Student: The target is an L,D-transpeptidase from Acidithiobacillaceae: MMFGFTVARASTYLLPSAGDNMVGAIQSVTARHEDTLSDIARQYDLGYDQITAANPRVDPWLPGEGTRIVLPTEYVLPDAPRQGIVINLAAMRLFYYPPAQAGQPSEVITYPIGVGREGWGTPLGKTRISVKIANPSWTPPESIRKEHAENGDPLPAVVPAGPDNPLGQFALRLALPGYLIHGTNKPWGVGMRVSHGCIRLYPEDIAALFAKVPAGTPVLIVNQPWLLGHDNGHDYLQIFSQTSEAPAAQTQEAFTAWLTQHLPPGKAIDSRIAQGWLKAANGIPEPL
The starting minibinder is: MKLKDYPKMKRVKYKGKKYNALIMYFPEDLMVRAVIRDLDGNMLADESILEEDVDKILEIIEE

Structure prediction before any mutation:
Amino acid sequence: MMFGFTVARASTYLLPSAGDNMVGAIQSVTARHEDTLSDIARQYDLGYDQITAANPRVDPWLPGEGTRIVLPTEYVLPDAPRQGIVINLAAMRLFYYPPAQAGQPSEVITYPIGVGREGWGTPLGKTRISVKIANPSWTPPESIRKEHAENGDPLPAVVPAGPDNPLGQFALRLALPGYLIHGTNKPWGVGMRVSHGCIRLYPEDIAALFAKVPAGTPVLIVNQPWLLGHDNGHDYLQIFSQTSEAPAAQTQEAFTAWLTQHLPPGKAIDSRIAQGWLKAANGIPEPL
Amino acid sequence: MKLKDYPKMKRVKYKGKKYNALIMYFPEDLMVRAVIRDLDGNMLADESILEEDVDKILEIIEE
Repeated sequence: MMFGFTVARASTYLLPSAGDNMVGAIQSVTARHEDTLSDIARQYDLGYDQITAANPRVDPWLPGEGTRIVLPTEYVLPDAPRQGIVINLAAMRLFYYPPAQAGQPSEVITYPIGVGREGWGTPLGKTRISVKIANPSWTPPESIRKEHAENGDPLPAVVPAGPDNPLGQFALRLALPGYLIHGTNKPWGVGMRVSHGCIRLYPEDIAALFAKVPAGTPVLIVNQPWLLGHDNGHDYLQIFSQTSEAPAAQTQEAFTAWLTQHLPPGKAIDSRIAQGWLKAANGIPEPL
Repeated sequence: MKLKDYPKMKRVKYKGKKYNALIMYFPEDLMVRAVIRDLDGNMLADESILEEDVDKILEIIEE
């Protein structure tokens, strides 16, 4: 265990003052021969799609010795109350605001998440943690069992807790029926949109969150692909990609309308530059 | 198929041409993620594919 690096994971930040909404900072590293973006992402508490979006010309599994890797470790907090858990599906990140404690500075804790594929998104809105489950078993849905049986690879009715269980070692059940926040036995899938709507975290992250979050904690699920950041008098725009069947022109029009509505008075931005940022969708806050 | 699978390199036919692909299986989700490279090693695609649609998009060639 690497002392200091594991404990110093940049997942916990001081909550910014009421006028500001950004935490963290952009970092970079130089890839070594054996590195993958998947492994680097996990080391810096990023998901697969986060790090690949910030490094679009880098092969995620073969970056190559000496390649500069941008680490998108600067986050605009979701436009939401700073309480409980807020999940921004567009950013594929979870934010936890622990209850305030006397004599302690307020904090926000954030983790990358795997989310549902297009068409299988977690329902937006308010819910809460209903039950905390250590070492969960998994009952595969009938559709998954049928597909496996048809392929000559039947699943058991219940997959016991252990290394072959896709839920990992911890689960937080939502009051929203059928939805969990859980670990995984496939950490390379964190930051991918491959689930049926459940939220998956790295094993180390779900363990840390499980230890901190009480049952009954409110959970708000939002989908905010465009965020205005404010940090010490400076304004930023953070943009995430979002899978959609809508035509690109429709997304461009919605973004233009949103930008017009939300830009601070007296701010202007070249529309070609803004559309370029929308196309890049690299999760890096851009100064306005 | 084991629920705990690791990414695997496979030869594939994709859009009529042979390439190398890193295949990531998610059997609990009935999903595959494929990273496809040309012969020079450049990434051509990084796609999430429903397992039922894999044969329509990729032909996995025996390794």
All structures and binding outcomes here are predictions from modelled complexes, not measurements.

The first mutant changes binder methionine 1 to glutamine, phenylalanine 26 to aspartate and proline 27 to threonine. Met1 grazes the target, Phe26 sits against target Lys186, Trp188, Gly189, Met192 and Val194, and Pro27 has a backbone hydrogen bond with target His148. Is predicted binding better, worse or the same?

Tutor: Far worse, with no reliable pose. Putting a charge into that largely hydrophobic patch is a plausible cause, though the mutations aren't separated.

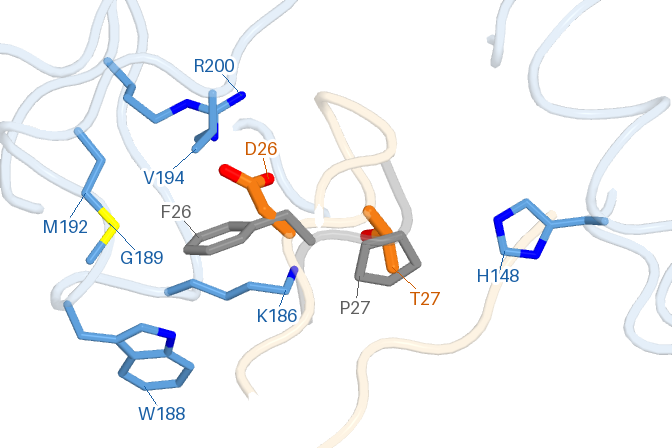
Phenylalanine 26 to aspartate and proline 27 to threonine on the earlier pose, with old side chains gray, new ones orange, and target residues including His148 and Trp188 blue. Throughout, dashed lines are the polar contacts of just the one model drawn; the description keeps to bonds found in a majority of the models.

Student: Take leucine 3 to valine with arginine 37 to glutamine. Leu3 contacts target Trp138, Leu155, Val159 and Lys186, while Arg37 forms a salt bridge with target Asp59. Is affinity likely to rise or fall?

Tutor: Likely to fall, so the starting design remains the baseline. Val3 makes no lasting contact, and Gln37 hydrogen-bonds to Asp59. Valine may be too short to reach leucine's partners.

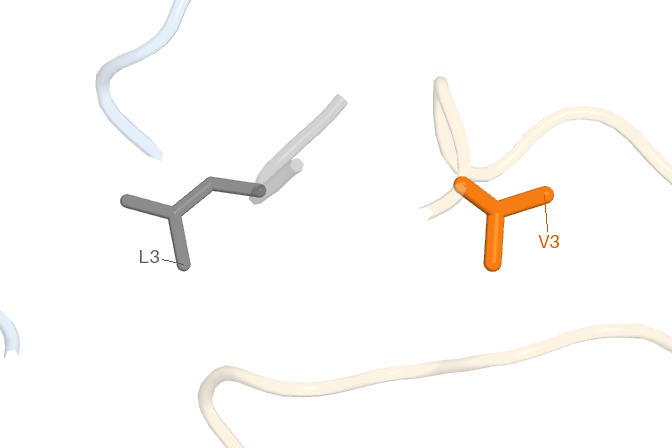
Leucine 3 to valine, with the old binder overlaid on the new pose.

Student: Tyr25 brushes target Lys186, and Met43 rests on target Pro60. Do tyrosine 25 to proline and methionine 43 to isoleucine make a better binder?

Tutor: Yes, by prediction, and this becomes the baseline. Both positions keep their partners, so their contacts don't explain the gain. Elsewhere, binder Ser48 gains a hydrogen bond to the backbone of target Arg193.

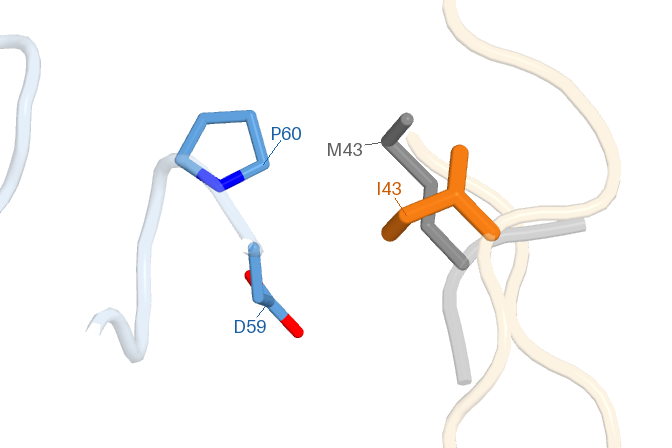
Methionine 43 to isoleucine beside target Asp59 and Pro60.

Student: Next come lysine 8 to histidine, methionine 24 to phenylalanine and serine 48 to asparagine. Lys8 has no stable partner, Met24 in the second strand touches target Trp61 and Met192, and Ser48 has that new bond. Better, worse or the same?

Tutor: Predicted better, and all three carry forward. The pose shifts, Phe24 meets target Tyr48, Trp188 and Met192, and binder Pro25 gains a backbone hydrogen bond to Trp188. Asn48 keeps the Arg193 bond, and His8 has no steady contact. A ring may suit those aromatic neighbours, but its effect isn't isolated.

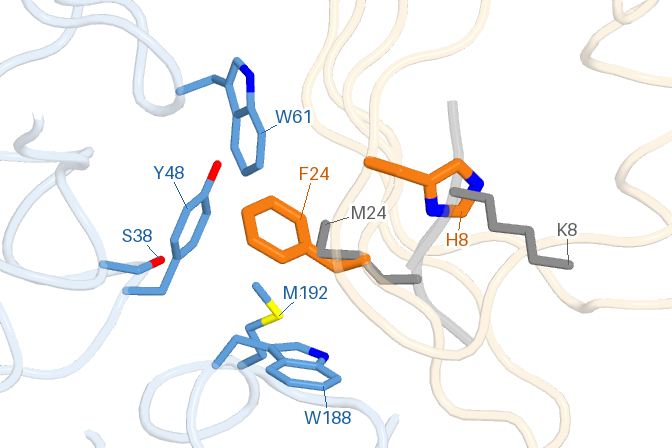
Methionine 24 to phenylalanine and lysine 8 to histidine, with target Tyr48, Trp61 and Trp188.

Student: Arg33 lies against target Tyr48 and Met192 and pairs with Asp49, while binder Asn48 holds target Arg193. Would arginine 33 to phenylalanine with asparagine 48 to isoleucine gain or lose affinity?

Tutor: Likely lose it. In a shifted pose, Phe33 keeps the packing and Ile48 meets target Val194, but the salt bridge and hydrogen bond disappear. Hydrophobic contact apparently doesn't replace them.

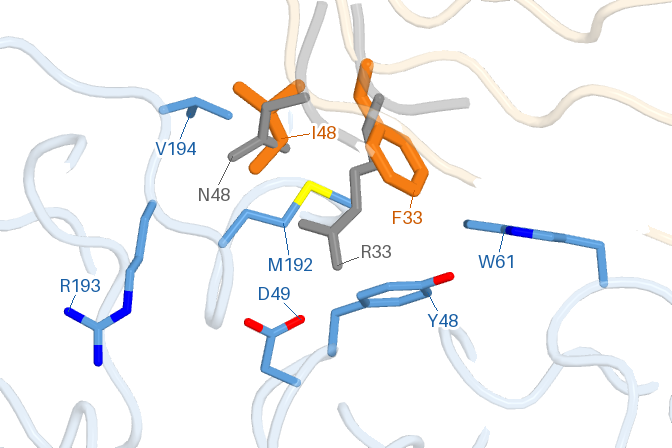
Arginine 33 to phenylalanine and asparagine 48 to isoleucine, near target Asp49, Arg193 and Val194.

Student: Met31, in the third strand, touches target Arg117 and Val194. Does methionine 31 to valine improve the binder?

Tutor: Yes, in the prediction, and it joins the baseline. Val31 packs only against Val194. Valine's branched side chain favors strands, which may matter more here than reach.

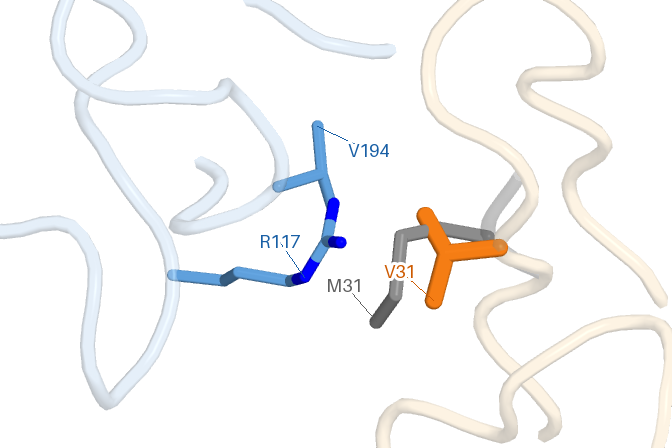
Methionine 31 to valine beside target Arg117 and Val194.

Student: How does lysine 10 to tyrosine with arginine 37 to glutamine compare with that baseline? Lys10 has no lasting contact, and Arg37 leans on target Asp59.

Tutor: Predicted binding is about the same, so neither is kept. Tyr10 finds no partner, and Gln37 hydrogen-bonds to Asp59, perhaps an adequate substitute. That casts suspicion on Val3 in the earlier pairing, although the baseline differs.

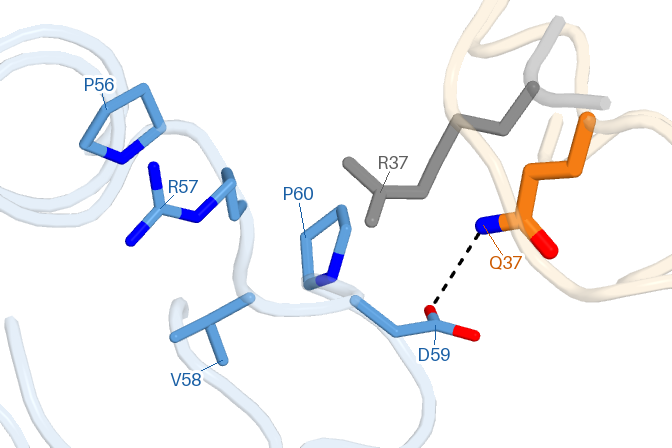
Arginine 37 to glutamine beside the target loop around Asp59.

Student: Leu50, in the fourth strand, just grazes target Arg117. Is leucine 50 to tyrosine likely to gain or lose affinity?

Tutor: Likely neither, and the baseline stands. Tyr50 only skims target Arg117, Trp120 and Glu147, seemingly too lightly to matter.

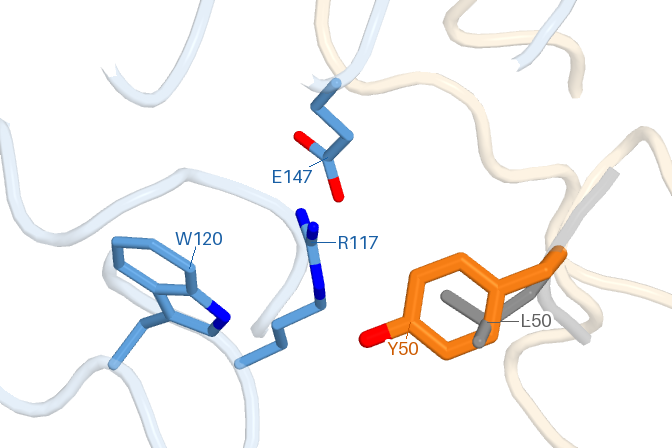
Leucine 50 to tyrosine near target Arg117, Trp120 and Glu147.

Student: Do histidine 8 to lysine, phenylalanine 24 to methionine and glutamate 51 to leucine help? His8 brushes target Trp61, Phe24 contacts target Tyr48, Trp188 and Met192, and Glu51 has no steady partner.

Tutor: No, predicted binding is worse. Met24 and binder Pro25 both lose their hold on Trp188, which may explain it. Lys8 makes no stable contact, and Leu51 scarcely reaches target Asn151.

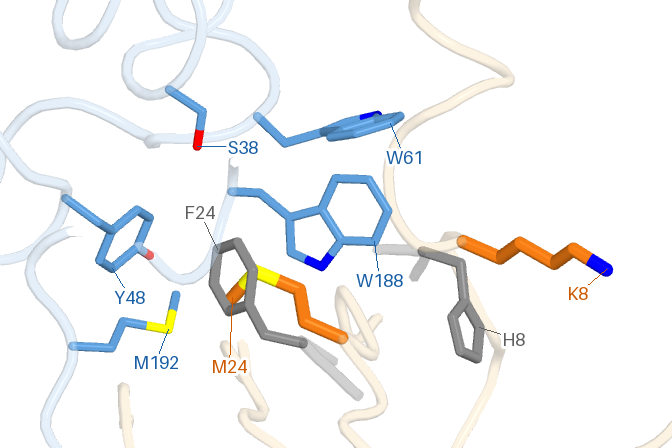
Phenylalanine 24 to methionine and histidine 8 to lysine, with target Tyr48, Trp61 and Trp188.

Student: Consider tyrosine 6 to leucine, lysine 18 to aspartate and proline 25 to leucine. Tyr6 and Pro25 both engage target Trp188, while Lys18 lacks a partner. Better, worse or the same?

Tutor: Predicted worse. Leu6 still meets Trp188 and Asp18 stays free, but Leu25 loses the backbone bond and most of the packing. A looser grip on Trp188 could contribute, though no single mutation can be blamed.

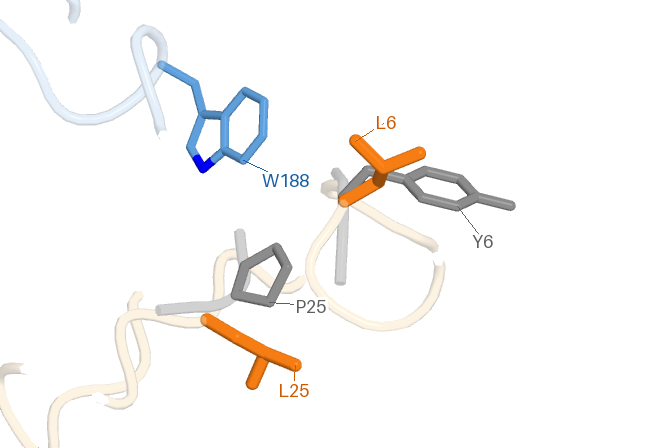
Proline 25 to leucine and tyrosine 6 to leucine around target Trp188.

Student: Would phenylalanine 24 to tryptophan, amid target Tyr48, Trp188 and Met192, raise or lower affinity?

Tutor: It is expected to lower it. Trp24 keeps those partners and adds target Ser38, but binder Arg33 loses its packing against target Tyr48. The larger ring may crowd the site.

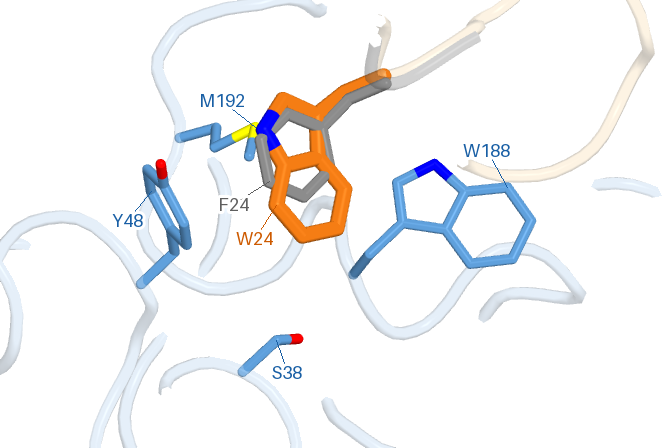
Phenylalanine 24 to tryptophan among target Ser38, Tyr48, Trp188 and Met192.

Student: Do phenylalanine 26 to tyrosine, aspartate 29 to threonine and glutamate 52 to tyrosine make a better binder? Phe26 occupies its hydrophobic patch, Asp29 pairs with target Arg200 and has a backbone bond with Arg117, and Glu52 grazes target Asn151.

Tutor: No, a far worse one by prediction, with no dependable pose to inspect. Burying a hydroxyl or removing the salt bridge could each be costly.

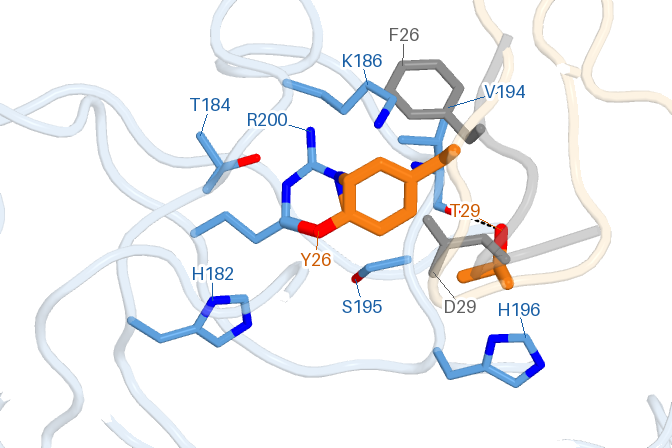
Phenylalanine 26 to tyrosine and aspartate 29 to threonine, with target Val194, His196 and Arg200.

Student: How does a mutant with proline 25 to asparagine, arginine 37 to glutamine and glutamate 51 to leucine compare? Pro25 holds target Trp188, Arg37 touches target Asp59, and Glu51 is free.

Tutor: About the same in predicted binding, so the baseline stays. Gln37 hydrogen-bonds to Asp59, Leu51 is free, and Asn25 only brushes target Lys186. Position 25's bond to Trp188 thus seems dispensable, so its loss alone may not explain the Leu25 mutant.

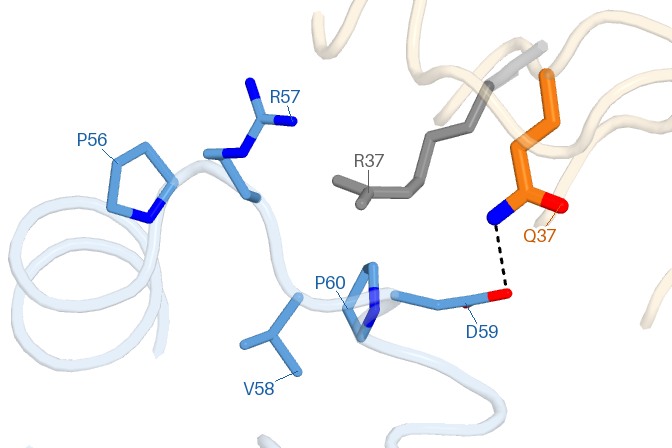
Arginine 37 to glutamine near target Asp59 and Pro60.

Student: Take phenylalanine 26 to tyrosine, arginine 33 to lysine and asparagine 48 to alanine, whose target partners include Trp188, Asp49 and Arg193, respectively. Is affinity gained or lost?

Tutor: A large loss is predicted, and no trustworthy pose emerges. Both Tyr26 mutants fare this way, suggesting the hydroxyl fits poorly, but both also alter polar contacts.

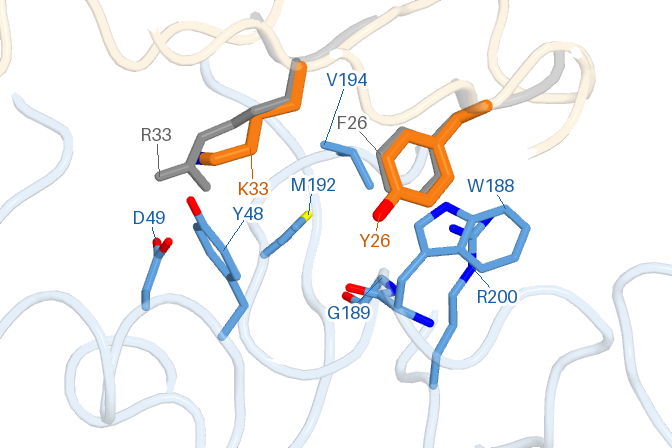
Phenylalanine 26 to tyrosine and arginine 33 to lysine, with target Asp49, Trp188 and Met192.

Student: Do histidine 8 to arginine, methionine 9 to isoleucine and glutamate 52 to leucine improve things? His8 skims target Trp61, Met9 rests on it, and Glu52 brushes target Asn151.

Tutor: No, modelled binding is worse. Arg8 has no steady partner, Ile9 keeps Trp61, and Leu52 settles against Asn151. These contacts don't clearly explain the loss.

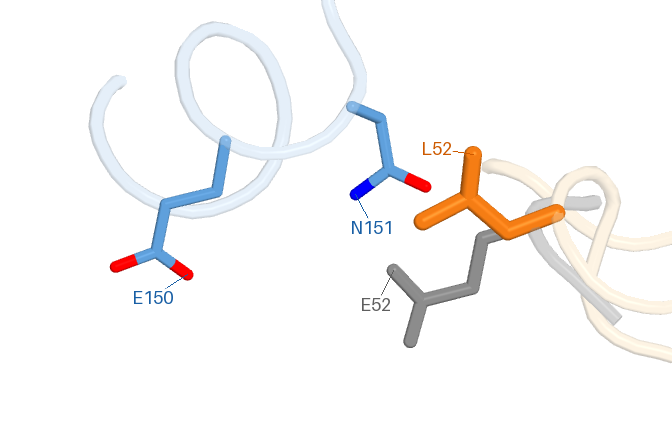
Glutamate 52 to leucine beside target Glu150 and Asn151.

Student: Glu51 sits in the binder's helix without lasting target contact. Is glutamate 51 to leucine alone better, worse or the same?

Tutor: Predicted about the same, and it isn't kept. Leu51 also finds no partner. This points to positions 8 and 24 for the loss in the mutant combining Lys8, Met24 and Leu51.

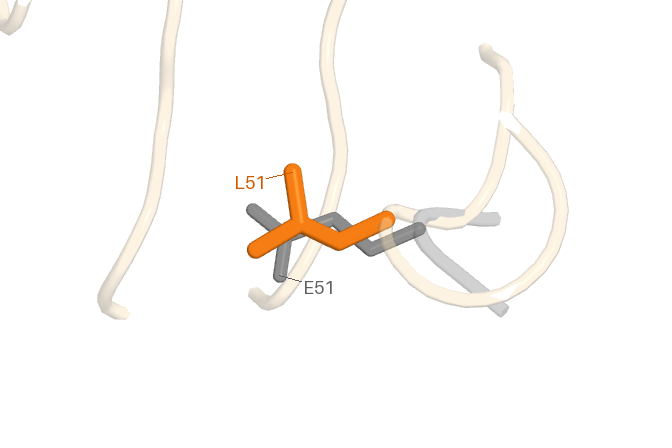
Glutamate 51 to leucine, with no target residue close enough to show.

Student: Which design is best overall?

Tutor: The one carrying His8, Phe24, Pro25, Val31, Ile43 and Asn48, predicted to bind far better than the start: MKLKDYPHMKRVKYKGKKYNALIFPFPEDLVVRAVIRDLDGNILADENILEEDVDKILEIIEE

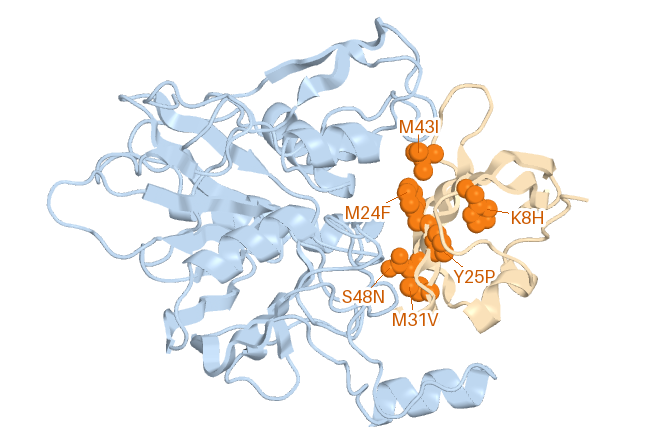
The final complex, with the target pale blue, the binder pale orange and the changed side chains as orange spheres.

Student: So what does this target want from a binder?

Tutor: The predictions favor a hydrophobic centre, with phenylalanines at binder positions 24 and 26 against target Trp188 and Met192, and a compact valine at 31 against target Val194. Binder Tyr6, Pro7 and Pro25 also surround Trp188, while binder Met9 and Leu22 cover target Trp61.

Around that centre, they favor matched polar groups. Binder Glu28, Asp29 and Arg33 pair with target Lys186, Arg200 and Asp49, respectively, and binder Asn48 bonds to the backbone of target Arg193.

They disfavor tryptophan at 24. On the less certain evidence of combined mutations, they also argue against methionine at 24, aspartate or tyrosine at 26, shortening Leu3, and removing the polar contacts at 29, 33 and 48.